# Nanobody edits against a bacterial DUF6998 domain-containing protein

Target, a bacterial DUF6998 domain-containing protein: MALTQMQLIQSLGEAMAWFEREINWGVPATELRHLCGRIGELYVAMITNGRMATEVNQRGYDVVSGAGERISVKTTAMAGGGGRITFNPNSLEHVDRVIVLRINTEEMQVETLLNVPVAEAITLMLPDEGGRRSIPLGRLIRKPPVRRDIKAVTEVSFQGYVIKELETGTIEVLRDGVPLTPVRPVLRELAVSLNVGLLNSNGNAFNTRQLGSQVIKSIQELSGTEVQQGSAPDPHAFDAPRQEDG

Starting nanobody, numbered sequentially: QVQLQESGGGLVQAGGSLTLSCAVSGLTNYDDIVGWFRQAPGKEREFVAAILWTYGTKYYTDSVKGRFTISRDNAKNTVFLQMNSLKPEDTAVYYCAANRYLLPLLGGSADGVDYWGQGTQVTVSS

In silico complex, binder last:
């Protein structure tokens, strides 16, 4: 039974919410490998108008795209470049395209690290134990450009934390001058302390930027700092489709 | 820094056609997505169509399927919305929208959109 695009989008959102809850409960991402794999398959089916393979993954592919490409999907939640993505060369005979994904646990979003025809993916592979091939994550996780002097648009302090919104929209949180990572759990704790809702008007969790903005706004209101409107309607983009409950 | 600049709005008779353009700069990631929302008077802003920047996969709300086509000019970093068989119900301000992650935008709510254009008016007369 093939899922519609809307069903894929909904299923992916539910899987991401589950993954986030497990992470927030302190479960290591390495214990969530099956959920990560399912998230990756749903994501690739969604972006390719494809469907999950209906057989056990003996054929080396996980998704068939809308264009008929057989896709091997690899998904990691690792933040650094110290790991490897491993492939069985025999399975690659049945694969047309390789997609490697990372779940960014700071943003709770899926990022594509590699999306290439299998022939190109093979050029990136190194020999590995047992006749396997691998791609080091360091080859795929390109360092961002050296951070230029990115300025804070807003900076507030609360309970010994300094919370900054940078001109890029990124949220930083510091304690005693030390940046905290990941930022999202700290922001959720602060939101609870400030009685800030964790869900947007559609019932979905705020992303890190949205949550950070809500926390900053709440802190500014406590300090008496003037913002456009203190108990104003929805702080989201202008003409948001639904009012935010407070 | 992502910038979005719309053009191509105007007045057109029912059954006619119009093409909207959105010039996009600052998108650099595989997962970037660009699309269109619209807002009719007295209504909430609603999703119309989107295209994945790199892969080219297209998404449409049901009410425009078969009539609207979203596309991208790879050389000019421009997204187009070709609107055919226009109806008075299509009258709205059309906004270009962009996001660095696709899930928030495809959820259909404006809440998760990172970047908006200024909007362009489309008016379809009877």
């Amino acid at each position: 039974m093939a899922l519609t695009q809307m069903q894929l989008i909904q299923s992916l959102g539910e899987a991401m919410a589950w993954f986030e809850r497990e992470i927030n409960w302190g479960v290591p991402a390495t214990e969530l490998r099956h959920l990560c794999g399912r998230i990756g398959e749903l994501y690739v089916a969604m972006i390719t108008n494809g469907r999950m393979a209906t057989e056990v993954n003996q054929r080396g592919y996980d998704v068939v795209s809308g264009a008929g490409e057989r896709i091997s999907v690899k998904t990691t939640a690792m933040a650094g470049g110290g790991g490897r993505i491993t492939f069985n060369p025999n399975s690659l005979e049945h694969v047309d395209r390789v997609i490697v994904l990372r779940i960014n646990t700071e943003e709770m979003q899926v990022e594509t690290l590699l999306n290439v025809p299998v022939a190109e993916a093979i050029t990136l592979m190194l020999p590995d134990e047992g006749g396997r091939r691998s791609i080091p994550l360091g080859r795929l996780i390109r360092k961002p450009p050296v951070r230029r002097d990115i300025k804070a648009v807003t900076e507030v302090s609360f309970q010994g934390y300094v919370i900054k919104e940078l001109e890029t929209g990124t949220i930083e949180v510091l304690r005693d001058g030390v940046p905290l990572t990941p930022v999202r759990p700290v922001l959720r704790e602060l939101a609870v302390s400030l009685n800030v809702g964790l869900l947007n008007s559609n019932g979905n969790a705020f992303n890190t930027r949205q949550l950070g903005s809500q926390v900053i706004k709440s802190i500014q209101e406590l300090s008496g700092t003037e913002v456009q409107q203190g108990s104003a309607p929805d702080p989201h983009a202008f003409d948001a489709p639904r009012q935010e409950d407070g | 820094q992502v910038q979005l600049q719309e053009s191509g709005g105007g007045l057109v008779q029912a059954g006619g056609s119009l093409t909207l353009s959105c010039a996009v700069s600052g998108l650099t990631n595989y997962d970037d997505i660009v699309g269109w929302f619209r807002q009719a008077p007295g209504k909430e802003r609603e999703f119309v169509a989107a295209i994945l920047w790199t892969y080219g996969t297209k998404y449409y709300t049901d009410s425009v399927k078969g009539r609207f086509t979203i596309s991208r000019d790879n050389a000019k970093n421009t997204v187009f919305l070709q609107m055919n068989s226009l109806k008075p119900e299509d009258t709205a301000v059309y906004y270009c929208a962009a996001n660095r992650y696709l899930l928030p935008l495809l959820g259909g709510s404006a809440d998760g959109v990172d970047y908006w254009g200024q909007g362009t008016q489309v008016t379809v007369s009877s």

All structures and binding changes were predicted computationally, and none was confirmed by measurement.

## Tyr55Ala

Tyr55Ala, in CDR2, was predicted to leave affinity about intact. The tyrosine had rested against target Ile47 and Thr48, whereas alanine only grazed Ile47. Elsewhere, binder Asp114 and Tyr115 gained hydrogen bonds to target Gln210 and Arg209, respectively. Either the ring contributed little or these gains offset its loss. The starting design remained the reference, the running best on which variants were built.

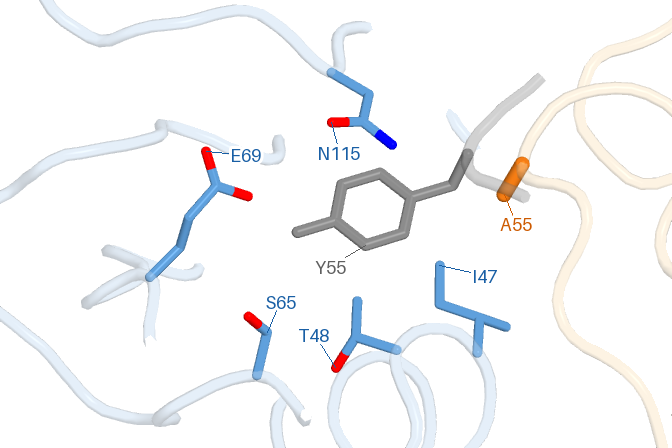
Tyr55Ala near target Ile47 and Thr48, with the old side chain gray, the new one orange and target residues blue. Here and below, any dashes link polar atoms that lie close in one sampled model; the text follows the consensus of the predictions, so the two can differ.

## Thr57Asn

With Thr57Asn in CDR2, the modelled association deteriorated. Threonine had both packed against target Ile47 and hydrogen-bonded to its backbone. Asparagine bonded to the backbones of target Met46 and Ile47 but lost the packing, suggesting that threonine's nonpolar surface was worth more than another polar contact. The edit was dropped.

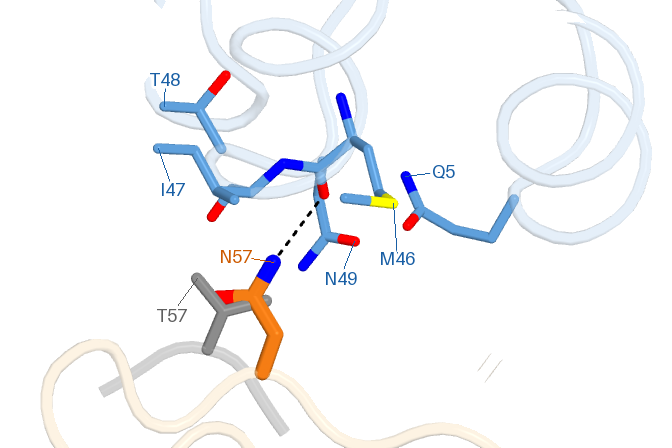
Thr57Asn near target Met46, Ile47 and Asn49.

## Tyr55Leu

Tyr55Leu favored binding in the prediction. Leucine kept the contact with target Ile47 and gave up the one with Thr48. Given alanine's neutral result, a plausible reading was that a medium aliphatic side chain suited this hydrophobic helix residue, reaching farther than alanine without tyrosine's bulk. This variant became the reference.

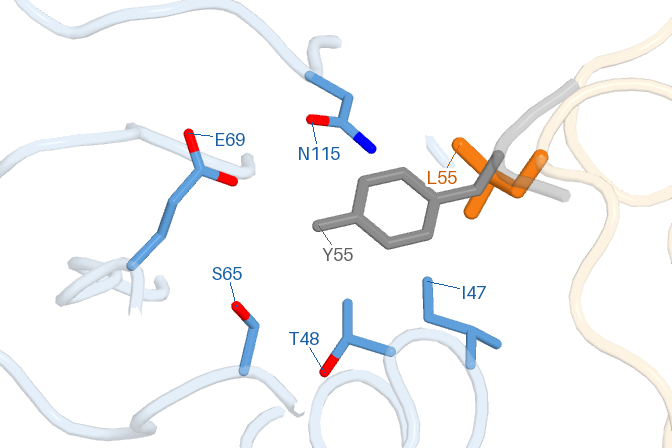
Tyr55Leu near target Ile47 and Thr48.

## Tyr101Glu

Tyr101Glu, in CDR3, lowered the computed affinity. Tyrosine had lain against target Glu107, Gln109 and Glu111, hydrogen-bonding to the last. Glutamate kept the Gln109 contact and gained a salt bridge to target Arg209 and a hydrogen bond to Asn207, but brought its negative charge close to Glu107. Binder Asp31 also lost its packing against target Glu111 and Thr112. Repulsion and lost packing probably outweighed the new bonds, and the reference stood.

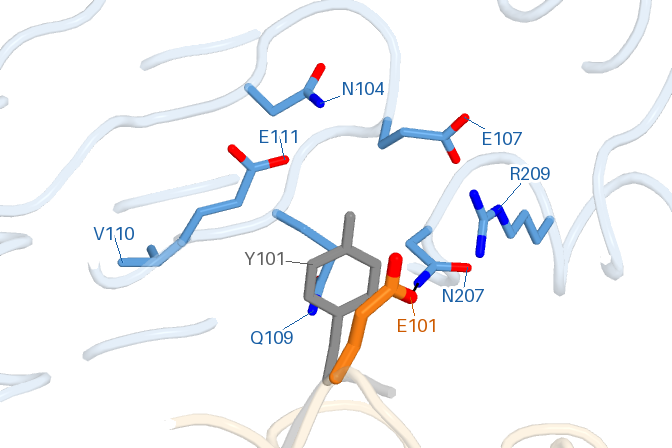
Tyr101Glu among target Glu107, Gln109, Glu111, Asn207 and Arg209.

## Gly112Pro and Val113Met

Together, Gly112Pro and Val113Met in CDR3 were predicted to diminish affinity. The glycine backbone had hydrogen-bonded to target Gln210, which the valine brushed. Neither replacement held a consistent contact, and the binder sat differently on the target. Proline restricts the backbone and lacks an amide hydrogen, so it may have reshaped the loop, but its effect could not be separated from methionine's. Neither edit was kept.

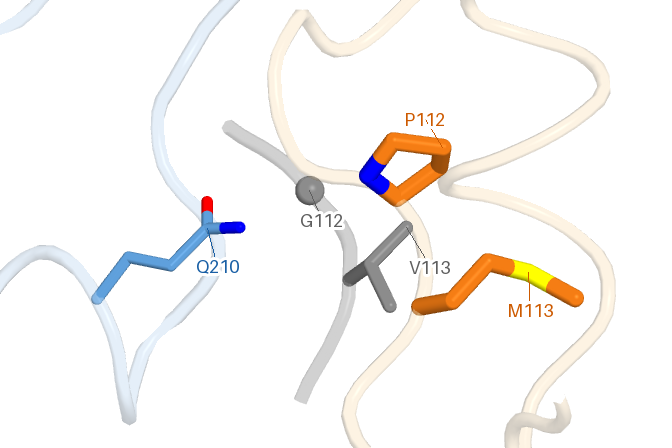
Gly112Pro and Val113Met near target Gln210.

## Ser109Ala and Tyr115Asn

With Ser109Ala and Tyr115Asn in CDR3, the predicted association deteriorated sharply. Serine had hydrogen-bonded to target Ser201, and tyrosine to the backbone of target Thr168. The variant could not be placed reliably on the target, leaving its contacts unknown. Losing either hydroxyl, or the aromatic ring, might have been responsible. Both edits were discarded.

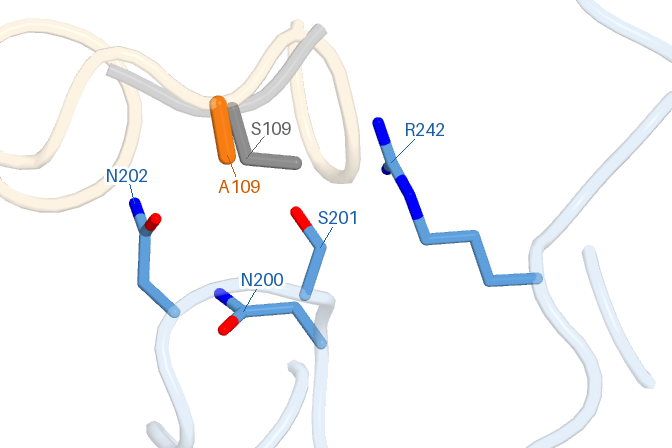
Ser109Ala near target Asn200, Ser201 and Asn202, with the variant laid onto the reference's pose.

## Leu103Ala

Leu103Ala, in CDR3, strongly disfavored modelled binding. Leucine had nestled against Leu12 and Met46, hydrophobic residues in the target's helices, and with alanine no dependable binding arrangement emerged. A lone methyl group was probably too short to cover this nonpolar patch. The reference kept its leucine.

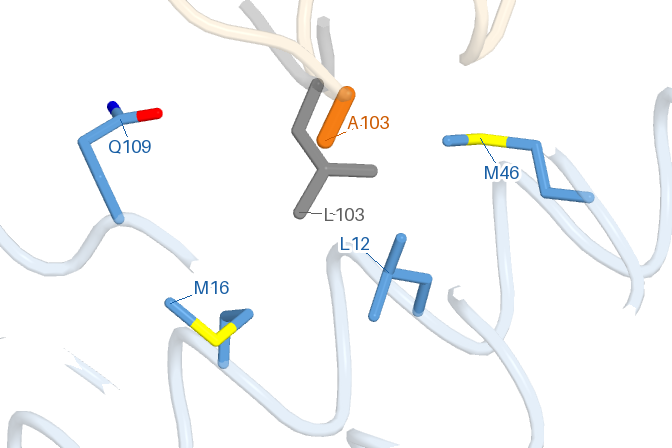
Leu103Ala near target Leu12, Met16 and Met46.

## Asp31Trp

Asp31Trp, in CDR1, greatly lowered the computed affinity. Aspartate had hydrogen-bonded to target Tyr43 and to both the side chain and backbone of Thr112, while packing against Glu111 and Thr112. The variant's position on the target was uncertain. Tryptophan cannot accept hydrogen bonds as a carboxylate does, and it was likely too large for this polar site. The edit was not kept.

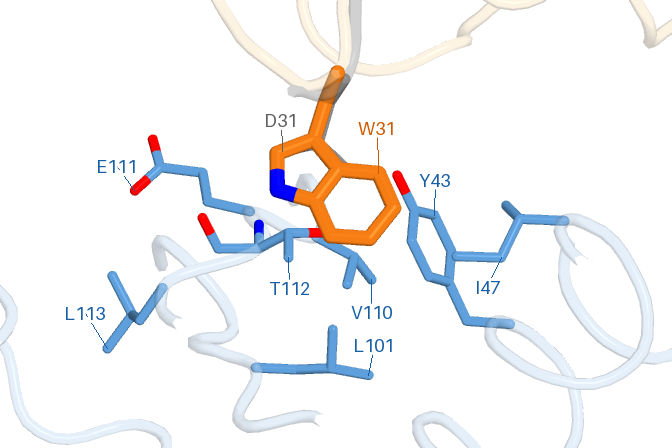
Asp31Trp near target Tyr43, Glu111 and Thr112, with the variant laid onto the reference's pose.

## Thr57Asn alongside Leu55

Thr57Asn, now made in the reference carrying Leu55, was predicted to diminish affinity severely. Threonine had again supplied packing and a hydrogen bond at target Ile47, but this time asparagine yielded no trustworthy complex. Both backgrounds pointed to a preference for threonine, although the contacts did not explain the larger penalty here. The reference was unchanged.

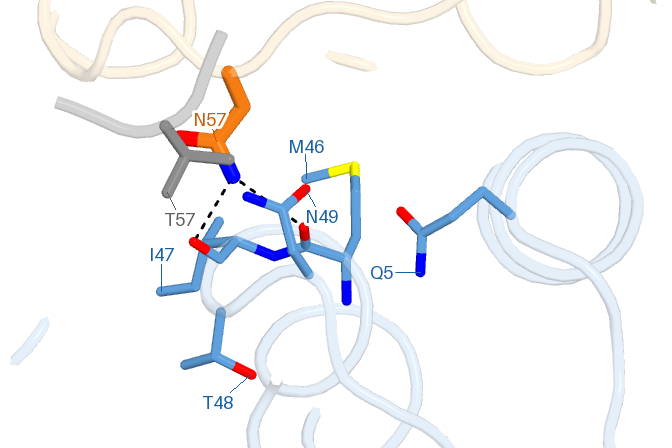
Thr57Asn near target Gln5, Met46 and Ile47.

## Tyr30Arg and Tyr115Pro

With Tyr30Arg in CDR1 and Tyr115Pro in CDR3, the modelled association became far weaker. Binder Tyr30 had leaned on target Thr112, and binder Tyr115 had bonded to the backbone of target Thr168. The new complex was too uncertain to read. Loss of either ring, the added charge or proline's rigidity could each have contributed, and both edits were dropped.

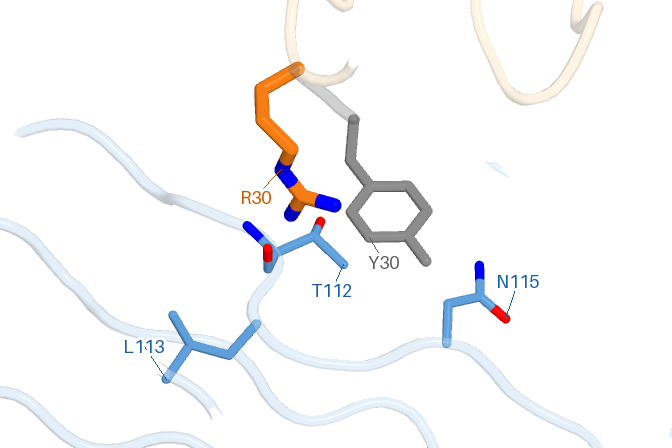
Tyr30Arg near target Thr112, Leu113 and Asn115, with the variant laid onto the reference's pose.

## Leu102Pro and Pro104Arg

Leu102Pro and Pro104Arg, within CDR3, together favored predicted binding. Proline at 102 preserved leucine's contacts with target Tyr43 and Met46. At 104, proline had touched target Gln109 and Gln210. Arginine instead hydrogen-bonded to the backbones of target Glu107, Met108 and Ala205 and lay against Asn207, despite approaching the positive Arg184.

Nearby, binder Tyr101 shifted from target Glu107 and Glu111 to Tyr43 and Val110, while binder Thr57 gained contact with target Asn49. Arginine's long reach and hydrogen-bond donors may have helped, and the new proline may have kept the loop stiff, but neither edit was tested alone. This variant became the reference.

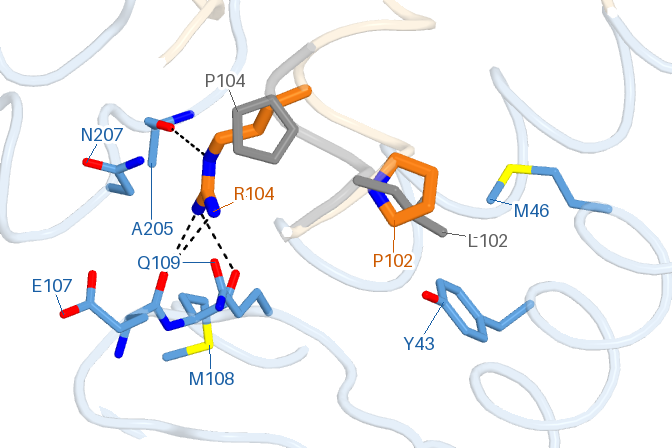
Leu102Pro and Pro104Arg among target Tyr43, Met46, Glu107, Met108 and Ala205.

## Leu106Phe

Leu106Phe, in CDR3, lowered the computed affinity steeply. Leucine had fitted against target Ile9 and Met46, whereas the phenylalanine variant had no convincing placement. Both side chains are hydrophobic, so shape was the likely cause: a larger, flat ring may not have fitted where a branched chain did. Leucine was retained.

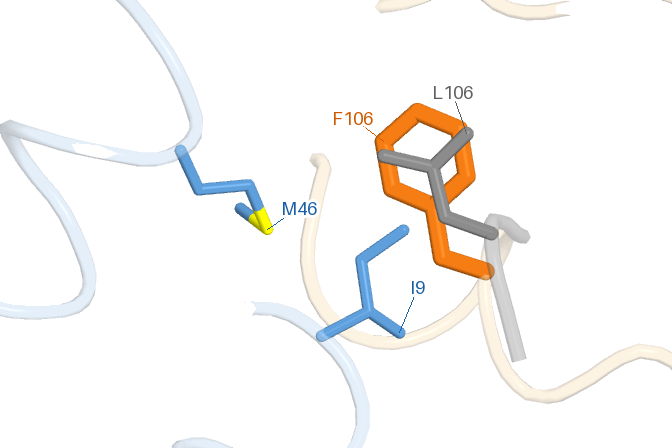
Leu106Phe near target Ile9 and Met46, with the variant laid onto the reference's pose.

## Tyr115Gly

Tyr115Gly, at the end of CDR3, was predicted to diminish affinity greatly, and its binding geometry was left unresolved. In this reference the tyrosine only skimmed target Arg209, so direct contacts did not explain the loss. It may instead have supported the loop's shape, which would also fit the two paired variants that replaced it. The edit was discarded.

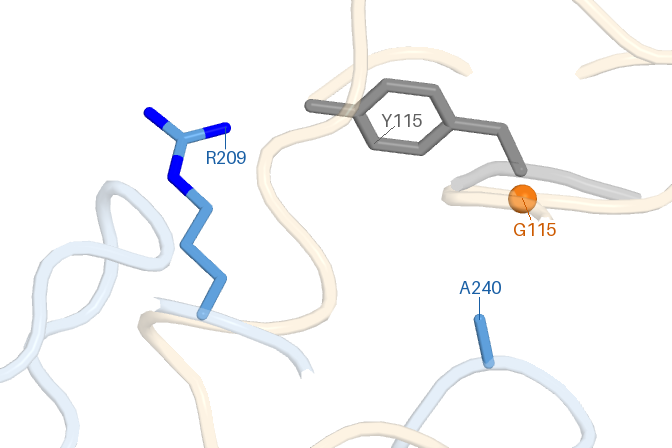
Tyr115Gly near target Arg209 and Ala240, with the variant laid onto the reference's pose.

## Lys58Thr

With Lys58Thr in CDR2, the predicted association improved. Both residues hydrogen-bonded to target Gln5 through their own backbone, so the local contact offered no explanation. Farther away, binder Tyr30 gained a hydrogen bond to target Asn115, and binder Arg100 a salt bridge to target Glu111. Binder Tyr101 returned to target Glu107 from Tyr43 and Val110, and binder Leu103 lost contact with target Ile9. The benefit may therefore have been indirect. The edit was carried forward.

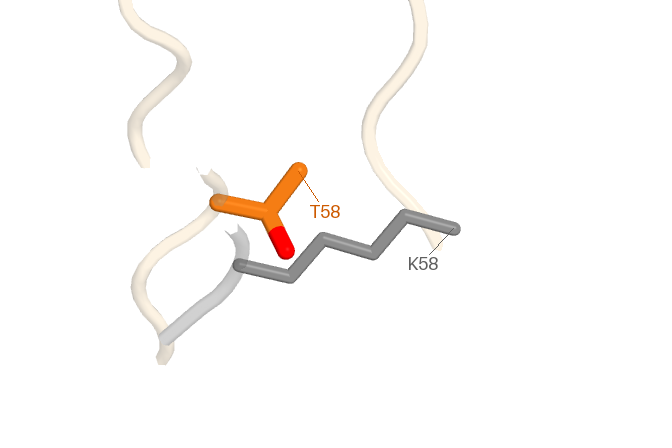
Lys58Thr, with no target residue close enough to be drawn.

## The resulting design

The best design combined Tyr55Leu, Lys58Thr, Leu102Pro and Pro104Arg. It was predicted to bind far better than the start, and its interface was modelled with confidence.

Final sequence: QVQLQESGGGLVQAGGSLTLSCAVSGLTNYDDIVGWFRQAPGKEREFVAAILWTLGTTYYTDSVKGRFTISRDNAKNTVFLQMNSLKPEDTAVYYCAANRYPLRLLGGSADGVDYWGQGTQVTVSS

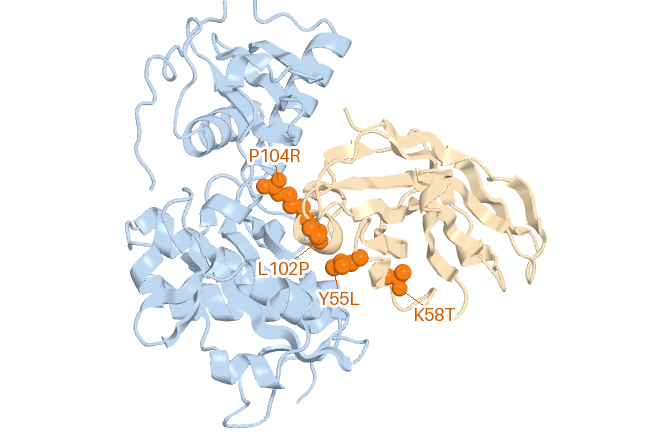
The whole final complex, with the target pale blue, the binder pale orange and side chains that differ from the start as orange spheres.

## What this target wants from a binder

The predictions favored medium aliphatic side chains against the target's helices: binder Leu55 on target Ile47, binder Leu103 on target Leu12, and binder Leu106 on target Ile9 and Met46. Threonine suited binder position 57, where it combined packing with a hydrogen bond, and was preferred to lysine at 58.

On the polar side, they favored a small acceptor, binder Asp31, at target Tyr43 and Thr112, and an uncharged aromatic, binder Tyr101, across target Glu107, Gln109 and Glu111. Binder Pro102 and Arg104 were favored as a pair, with the arginine forming a salt bridge to target Glu107 in the final model.

In the binder, the predictions argued against bulky rings at 31 and 106, alanine at 103, asparagine at 57, negative charge at 101, and the Gly112Pro and Val113Met pair. They also favored keeping binder Tyr115 despite its sparse contacts, since every variant that replaced it fared far worse.